# Tuning a nanobody against a stress-response A/B barrel protein

The target is a stress-response A/B barrel domain-containing protein from Nocardiaceae. The site is a largely helical surface that continues through a short loop into a strand, with hydrophobic side chains bordered by polar and charged ones.

Target sequence: MAIGHVVIFTFTPNLPAETLTALAESLDALSAATAGIESYRHGPDVRVRPGNADYAVSAVFTDHDALTAYMTSPEHQRIITELIVPHLRDKSSVQFPVSSH

Starting nanobody: EVQLVESGGGLVQPGGSLRLSCAASGFKLRFFTMSWVRQAPGKGLEWIGRISDGGRTYYNPSLKSLVTISRDNSKNTLYLQMNSLRAEDTATYYCARGLPGIDLPELPGLMGLDYWGQGTTVTVSS

This is the structural model for those sequences.
């Protein structure tokens, strides 16, 4: 059973541009190095309307074990603790079953 | 600097209740899974339970009926309520920070605990 994984982040005001760049590059590298990812997309909000969150990750993993390995990996934990949490105001996330049909 | 400070331990009689506190600083507690762990004299570490960043709790099955984990995010404080205490509950009790953003019931209880407090001692004795 493939597993969808969606997370949105809201950051503190005035997030440094270099932090946003480092986050994007680190997520690209993490996804490229991680087995069991069917799709992985992420990026900053394009400011369609006020009140939106600031950054999204949308991914599909081949199974629950692949998702678990991703979430517990040292690089994923480093990205969260070093790049995201210091600037984080709020987050929301969901993991859901994805049908291949 | 990440710091965890436990308090509320002490001497309690069998059948009594006690609430332990864990004050966190240097990070926002609500973004991490947080665990309670204990170590009885001369024994190994025993995982008690955890609370995920979403607020869901998981407990060691052998302790499930005796303990309740909660938190107050506005005070950056984790709590452990213990009831119907017995002599075998005499131990040093630690809070520990776990993996960020994970709510997976199958994870081993001691997995991913990176920062620990100094512990608070509970003695259950008449």
């Amino acid at each position: 059973m493939a597993i969808g994984h969606v997370v949105i982040f809201t950051f503190t005001p005035n997030l440094p541009a270099e932090t946003l760049t480092a986050l994007a590059e680190s997520l690209d590298a993490l996804s490229a190095a991680t087995a069991g990812i069917e799709s992985y997309r992420h990026g900053p909000d394009v400011r369609v309307r006020p009140g939106n969150a600031d950054y999204a990750v949308s991914a599909v993993f081949t199974d629950h074990d692949a998702l678990t390995a991703y979430m517990t990996s040292p690089e994923h934990q480093r990205i969260i603790t070093e790049l995201i949490v210091p600037h984080l105001r709020d987050k929301s996330s969901v993991q859901f079953p994805v049908s291949s049909h | 600097e990440v710091q965890l400070v436990e308090s509320g331990g002490g001497l309690v009689q069998p059948g009594g209740s006690l609430r332990l506190s864990c004050a966190a600083s240097g990070f926002k507690l609500r973004f991490f899974t947080m665990s309670w762990v204990r170590q009885a004299p001369g024994k190994g570490l025993e995982w008690i339970g955890r609370i995920s960043d979403g607020g869901r709790t998981y407990y060691n099955p052998s302790l499930k009926s005796l303990v309740t984990i909660s938190r107050d995010n506005s005070k950056n404080t984790l709590y452990l309520q213990m009831n119907s205490l017995r002599a075998e509950d005499t131990a040093t009790y630690y809070c520990a920070r776990g993996l960020p953003g994970i709510d997976l019931p199958e994870l081993p209880g001691l997995m991913g605990l990176d920062y620990w407090g100094q512990g608070t001692t509970v003695t259950v004795s008449s």

All structures here are models, and every gain, loss or lack of effect is a computed estimate, not a measurement.

At the start, the binder's CDR1 sets Phe31 against target Val85 and Leu88, and Phe32 against Val85. Its Arg30 hydrogen-bonds to the backbone of target Arg89 and pairs with Asp90. In CDR2, Asp53 forms a salt bridge with target Lys91. CDR3 covers the helical surface with Leu99, Pro100, Ile102, Leu104 and Met111, while its Glu106 hydrogen-bonds to target His64. Each step changes the template, meaning the best binder so far, and is judged against it.

## Step 1: Aspartate in place of Glu106

Aspartate in place of Glu106 in CDR3 leaves predicted binding about the same, and the template stays. The shorter side chain keeps the charge but only grazes target His64, where glutamate makes a hydrogen bond. That bond seems to contribute little.

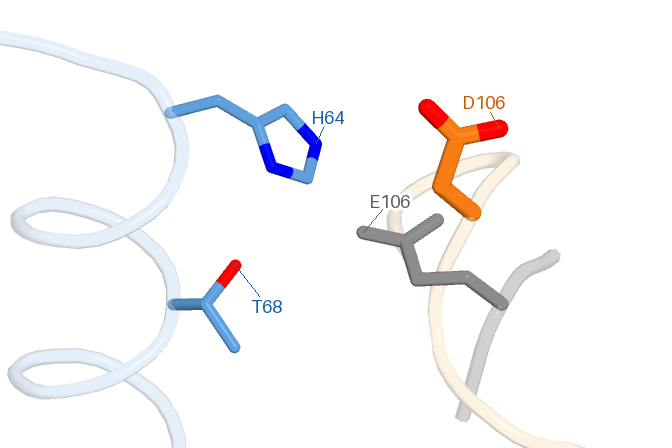
Aspartate (orange) in place of binder Glu106 (gray), with target His64 and Thr68 (blue). Only one of the repeated predictions is pictured each time, with dashes for its possible hydrogen bonds; some don't hold up in repeat predictions, and the text doesn't count them.

## Step 2: Methionine in place of Phe31

With methionine in place of Phe31 in CDR1, the design ranks worse, so phenylalanine stays. The ring rests on target Val85 and Leu88, whereas the variant cannot be placed reliably on the target. Methionine is also hydrophobic, but its flexible chain may be a poor substitute for a broad, rigid face.

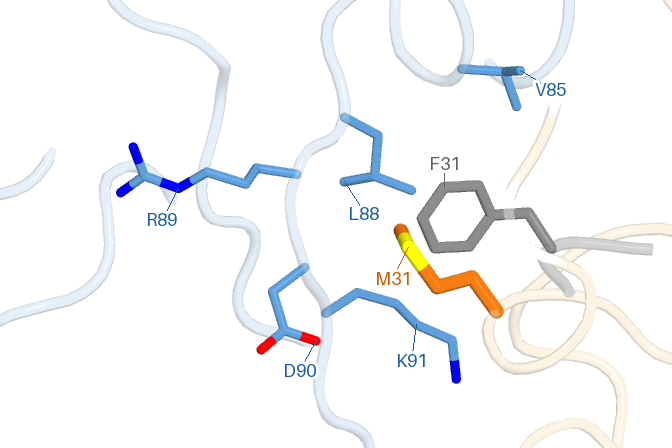
Methionine in place of binder Phe31, near target Val85, Leu88 and Asp90.

## Step 3: Arginine in place of Asp53

Arginine in place of Asp53 in CDR2 is predicted to weaken binding and is dropped. Aspartate pairs with target Lys91, so the change would put two positive charges close together. Repulsion or added bulk could be responsible, though the variant's position is too uncertain to tell.

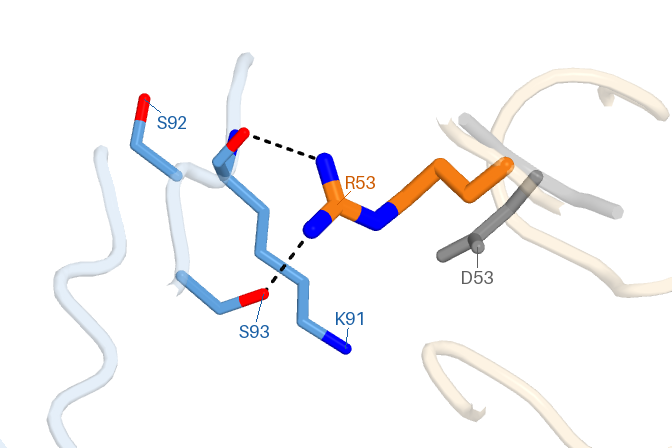
Arginine in place of binder Asp53, with target Lys91, Ser92 and Ser93.

## Step 4: Phenylalanine in place of Leu29

Phenylalanine in place of Leu29 in CDR1 ranks better and enters the template. Neither residue keeps a consistent contact with the target. The neighbouring binder Lys28, however, now lies against target Val85 and hydrogen-bonds to the backbone of Pro86. The larger ring may act indirectly, shaping the loop so that the lysine can engage.

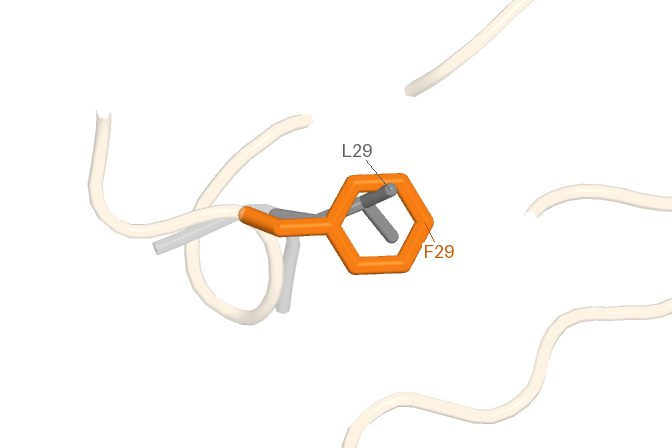
Phenylalanine in place of binder Leu29, with no target residue near enough to draw.

## Step 5: Leucine in place of Lys28

Leucine in place of Lys28 makes the design far less likely to bind, by the model. In the template, lysine lies along target Val85 and Pro86 and hydrogen-bonds to their backbone and that of Leu88. The variant has no dependable binding orientation. Leucine's side chain cannot donate to backbone carbonyls, which probably explains the loss, and lysine is retained.

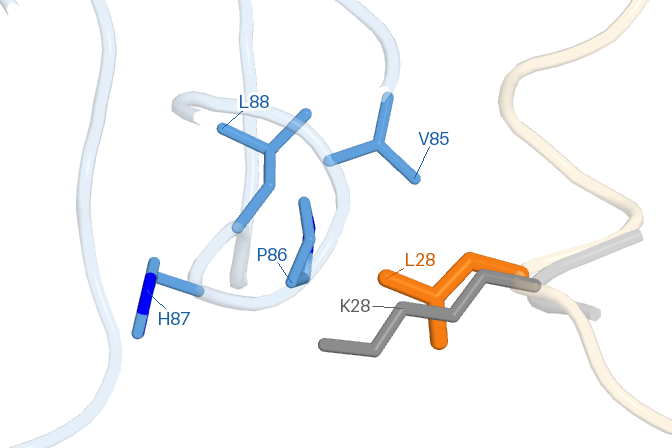
Leucine in place of binder Lys28, beside target Val85, Pro86, His87 and Leu88.

## Step 6: Valine in place of Phe31

Valine in place of Phe31 ranks far worse and is discarded. The template's ring now spans target Val85, Leu88 and Asp90, and no trustworthy arrangement emerges with valine. A short, beta-branched side chain probably cannot reach across this patch.

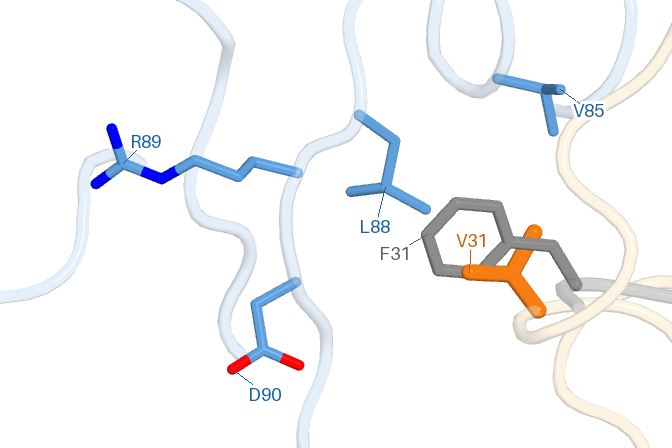
Valine in place of binder Phe31, with target Val85, Leu88, Arg89 and Asp90.

## Step 7: Leucine in place of Phe31

Leucine in place of Phe31 is predicted to weaken binding, leaving the template unchanged. The ring's contacts with target Val85, Leu88 and Asp90 again give way to an uncertain placement. Leucine and methionine both cost less than valine, which suggests that reach matters, but neither appears to replace the aromatic surface.

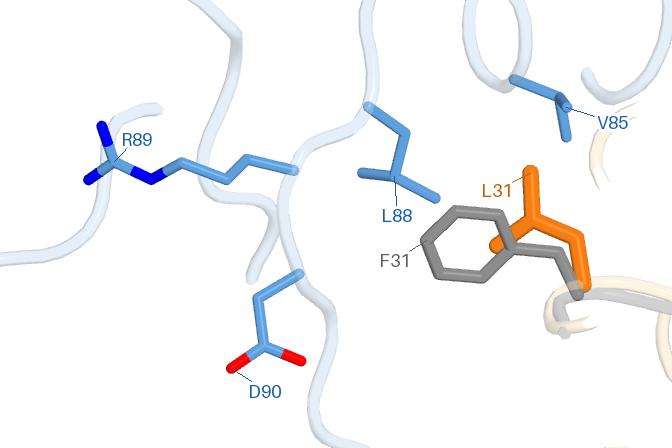
Leucine in place of binder Phe31, overlaid on the template's pose, with target Val85, Leu88, Arg89 and Asp90.

## Step 8: Leucine in place of Asp114

The ranking hardly moves with leucine in place of Asp114 in CDR3, and the change is not kept. Aspartate only brushes target Gln77, and leucine finds no lasting contact. The salt bridge from binder Arg30 to target Asp90 also disappears, so neither interaction looks essential.

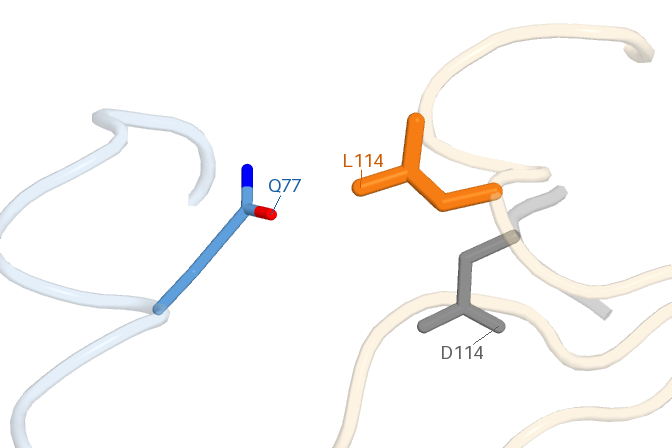
Leucine in place of binder Asp114, near target Gln77.

## Step 9: Alanine in place of Pro100

Alanine in place of Pro100 in CDR3 is predicted to strengthen binding and is carried forward. Proline sits against target Gln77 and Ile80. Alanine keeps the Ile80 contact and hydrogen-bonds to Gln77 through its own backbone. Removing the proline ring frees an amide NH and relaxes the local geometry, either of which could permit the new bond.

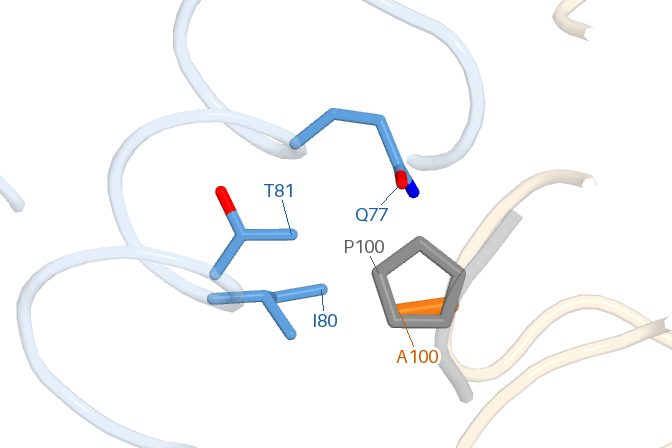
Alanine in place of binder Pro100, with target Gln77, Ile80 and Thr81.

## Step 10: Lysine in place of Arg30

With lysine in place of Arg30 in CDR1, the design is about as likely to bind, by the model, and arginine stays. Arginine hydrogen-bonds to the backbone of target Arg89, which lysine scarcely reaches. The bond appears dispensable, at least while the charge is preserved.

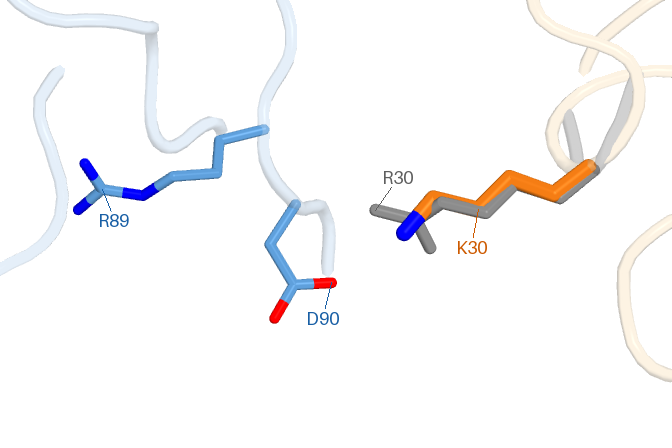
Lysine in place of binder Arg30, beside target Arg89 and Asp90.

## Step 11: Leucine in place of Gly101

Leucine in place of Gly101 in CDR3 ranks better and gives a new template. Glycine makes only glancing contact with target Met71 and Lys91. Leucine nestles among target Ile80, Val85, Leu88 and Lys91, and its backbone hydrogen-bonds to that lysine. Filling this largely hydrophobic space apparently outweighs the loss of packing between binder Ala100 and target Ile80, and between binder Leu107 and target Thr72.

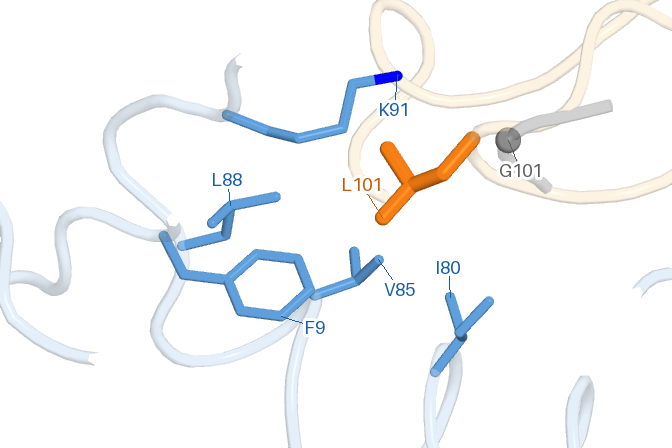
Leucine in place of binder Gly101, among target Phe9, Ile80, Val85, Leu88 and Lys91.

## Step 12: Histidine in place of Leu104

Histidine in place of Leu104 in CDR3 makes binding less likely, by the model, so leucine remains. Leucine skims target Thr68, Met71 and Thr72. Histidine rests on Thr68 and hydrogen-bonds to it, and binder Leu107 returns to target Thr72. Meanwhile, binder Glu106 loses its bonds to target His64 and Thr68. Competition for Thr68 may contribute, as may the cost of partly burying a polar ring.

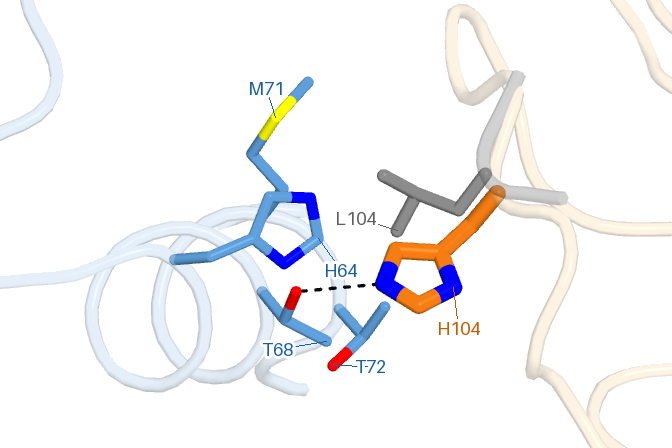
Histidine in place of binder Leu104, with target His64, Thr68, Met71 and Thr72.

## Step 13: Methionine in place of Phe32

Methionine in place of Phe32 in CDR1 ranks worse and is set aside. In this template the ring leans on target Thr81, which methionine hardly meets. Binder Ala100 and Leu107 regain contact with target Ile80 and Thr72, respectively, but that seems insufficient to offset the lost aromatic packing.

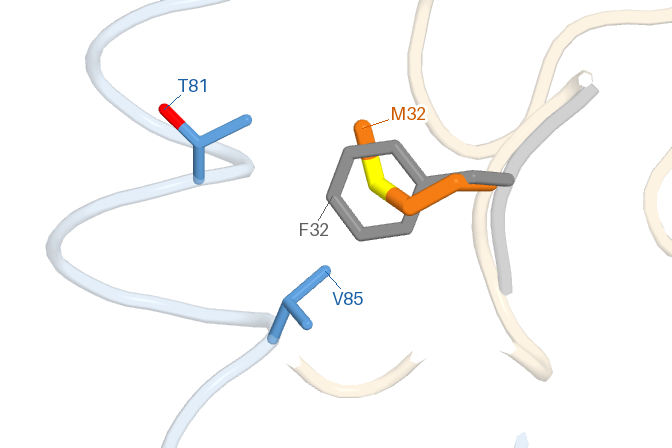
Methionine in place of binder Phe32, near target Thr81 and Val85.

## Step 14: Arginine in place of Leu99

Arginine in place of Leu99 in CDR3 is predicted to weaken binding, and the template holds. Both side chains lie against target Thr72 and Gln77, and binder Leu107 regains Thr72. However, binder Phe32 loses its packing against target Thr81, and binder Ala100 its backbone bond to Gln77. Accommodating the long, charged side chain may disturb the fit elsewhere.

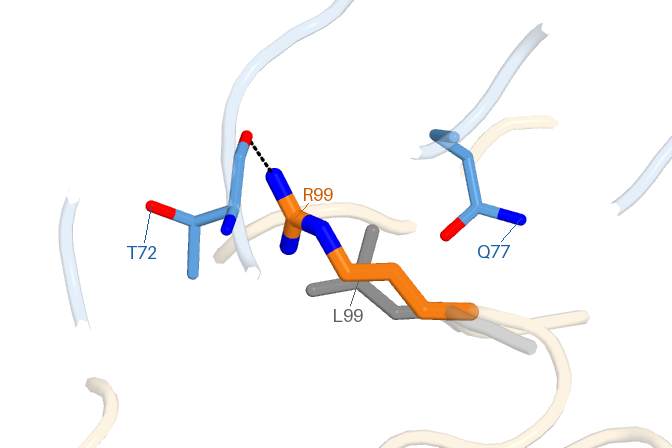
Arginine in place of binder Leu99, with target Thr72 and Gln77.

## Step 15: Tyrosine in place of Phe31, threonine in place of Leu99, leucine in place of Ala100

Together, tyrosine in place of Phe31, threonine in place of Leu99 and leucine in place of Ala100 rank far worse, and none is kept. In the template, Phe31 covers target Val85 and Leu88, Leu99 meets target Thr72 and Gln77, and Ala100 bonds to that glutamine. The variant settles into no convincing complex. Two contacting loops change at once, so the loss cannot be assigned to any one residue.

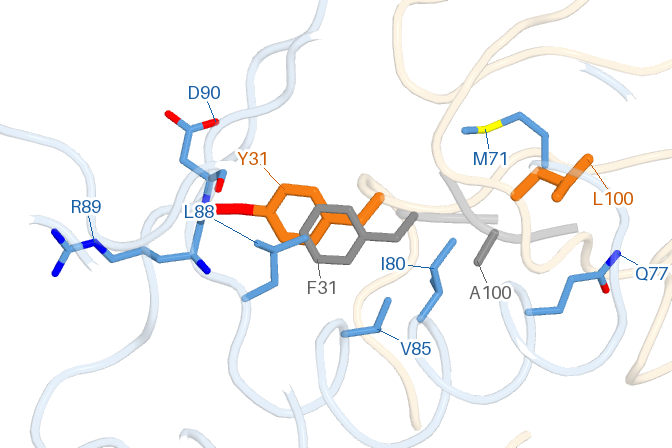
Tyrosine in place of binder Phe31 and leucine in place of Ala100, with target residues including Gln77, Ile80, Val85 and Leu88.

## Step 16: Threonine in place of Arg30

Threonine in place of Arg30 has little effect on predicted binding and is not adopted. The bond to the backbone of target Arg89 goes, threonine makes no regular contact, and binder Leu107 picks up target Thr72. Taken with the lysine result, this suggests that position 30 needs neither the bond nor the charge.

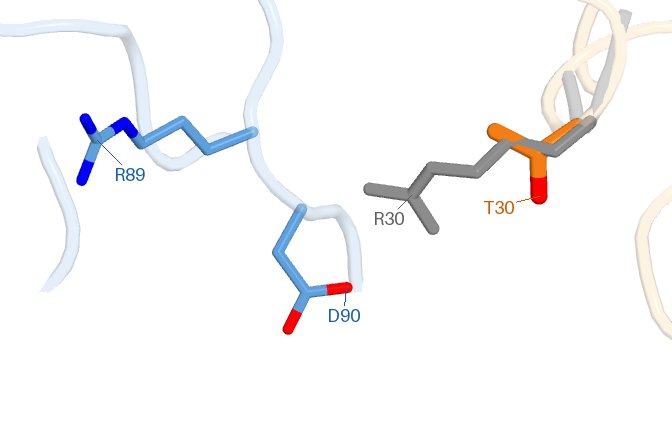
Threonine in place of binder Arg30, near target Arg89 and Asp90.

## Step 17: Leucine in place of Lys28, threonine in place of Phe32 and Glu106

By the model, binding is far less likely with leucine in place of Lys28 and threonine in place of both Phe32 and Glu106. The template stands.

Leu28 still touches target Val85 but lacks lysine's backbone bonds and its contact with Pro86. Thr32 loses hold of target Thr81, and Thr106 only grazes target His64, where glutamate bonds to both His64 and Thr68. Binder Arg30 also loses its bond to target Arg89. Leucine at position 28 is already very costly alone in step 5, making it a likely contributor, though the shares cannot be separated here.

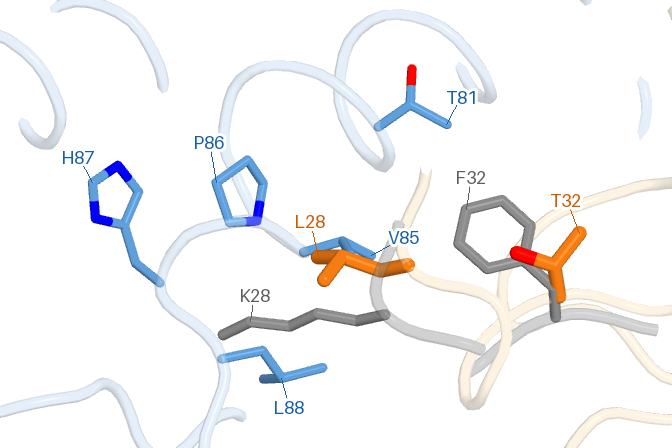
Leucine in place of binder Lys28 and threonine in place of Phe32, with target Thr81, Val85, Pro86 and Leu88.

## Step 18: Lysine in place of Arg30

Lysine in place of Arg30, now on the template carrying Leu101, again ranks about the same and is left out. As before, the hydrogen bond to the backbone of target Arg89 fades to a marginal contact. The position seems just as tolerant after the change in CDR3.

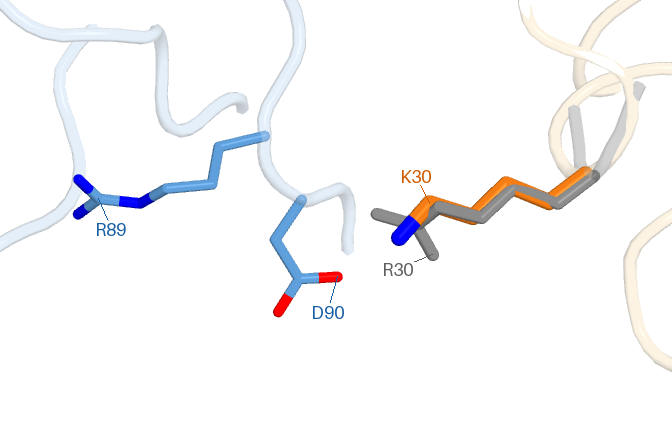
Lysine in place of binder Arg30, with target Arg89 and Asp90.

## Step 19: Asparagine in place of Arg56, arginine in place of Met111, phenylalanine in place of Gly112

Asparagine in place of Arg56, arginine in place of Met111 and phenylalanine in place of Gly112 are together predicted to strengthen binding, and all enter the template. Positions 56 in CDR2 and 111 in CDR3 have no persistent target contact before or after. Phe112 lays a ring against target Thr72, which glycine does not engage.

Binder Lys28 loses its bond to target Leu88, binder Leu99 its contact with target Thr72, and binder Glu106 its bond to target His64. The new ring is a plausible source of the gain, but no variant isolates it, and the other changes could act indirectly.

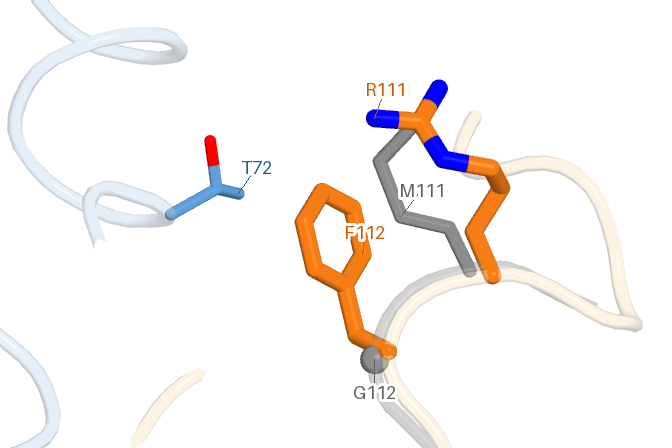
Phenylalanine in place of binder Gly112 and arginine in place of Met111, near target Thr72.

## The resulting design

The best design is the one from step 19, carrying Phe29, Asn56, Ala100, Leu101, Arg111 and Phe112. It ranks far better than the start, and its interface is modelled with confidence.

Final nanobody: EVQLVESGGGLVQPGGSLRLSCAASGFKFRFFTMSWVRQAPGKGLEWIGRISDGGNTYYNPSLKSLVTISRDNSKNTLYLQMNSLRAEDTATYYCARGLALIDLPELPGLRFLDYWGQGTTVTVSS

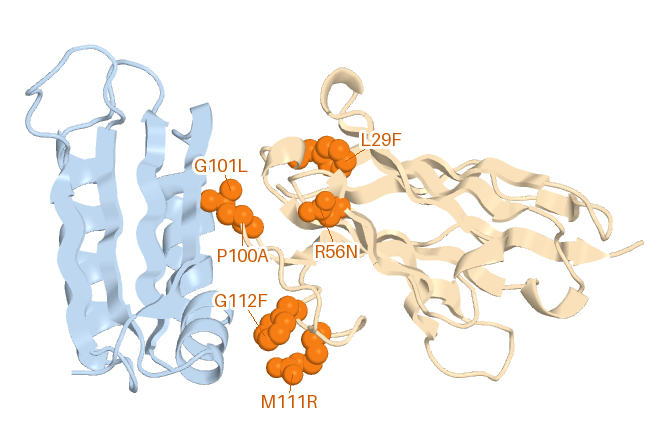
The whole final complex, with the target pale blue, the binder pale orange and side chains that differ from the start as orange spheres.

## What this target wants from a binder

The predictions favor covering the hydrophobic patch around target Ile80, Val85 and Leu88 from two loops, with phenylalanine at binder position 31 and leucine at 101. Beside it, they favor lysine at 28 to bond with the target backbone around Pro86, phenylalanine at 29, probably as loop support, and phenylalanine at 32 against target Thr81.

Along the helical surface, they favor leucine at binder position 99 and alanine at 100, whose backbone can bond to target Gln77. Hydrophobic side chains complete the modelled interface: binder Ile102 and Leu104 on target Met71, and binder Leu107 and Phe112 on target Thr72, with Phe112 tested only in combination. Binder positions 30, 106 and 114 tolerate the single changes tried.

The predictions disfavor non-aromatic replacements at binder positions 31 and 32, leucine at 28, histidine at 104, and arginine at 53 or 99. Overall, they favor well-fitted hydrophobic side chains, supported by hydrogen bonds that involve the backbone of either partner.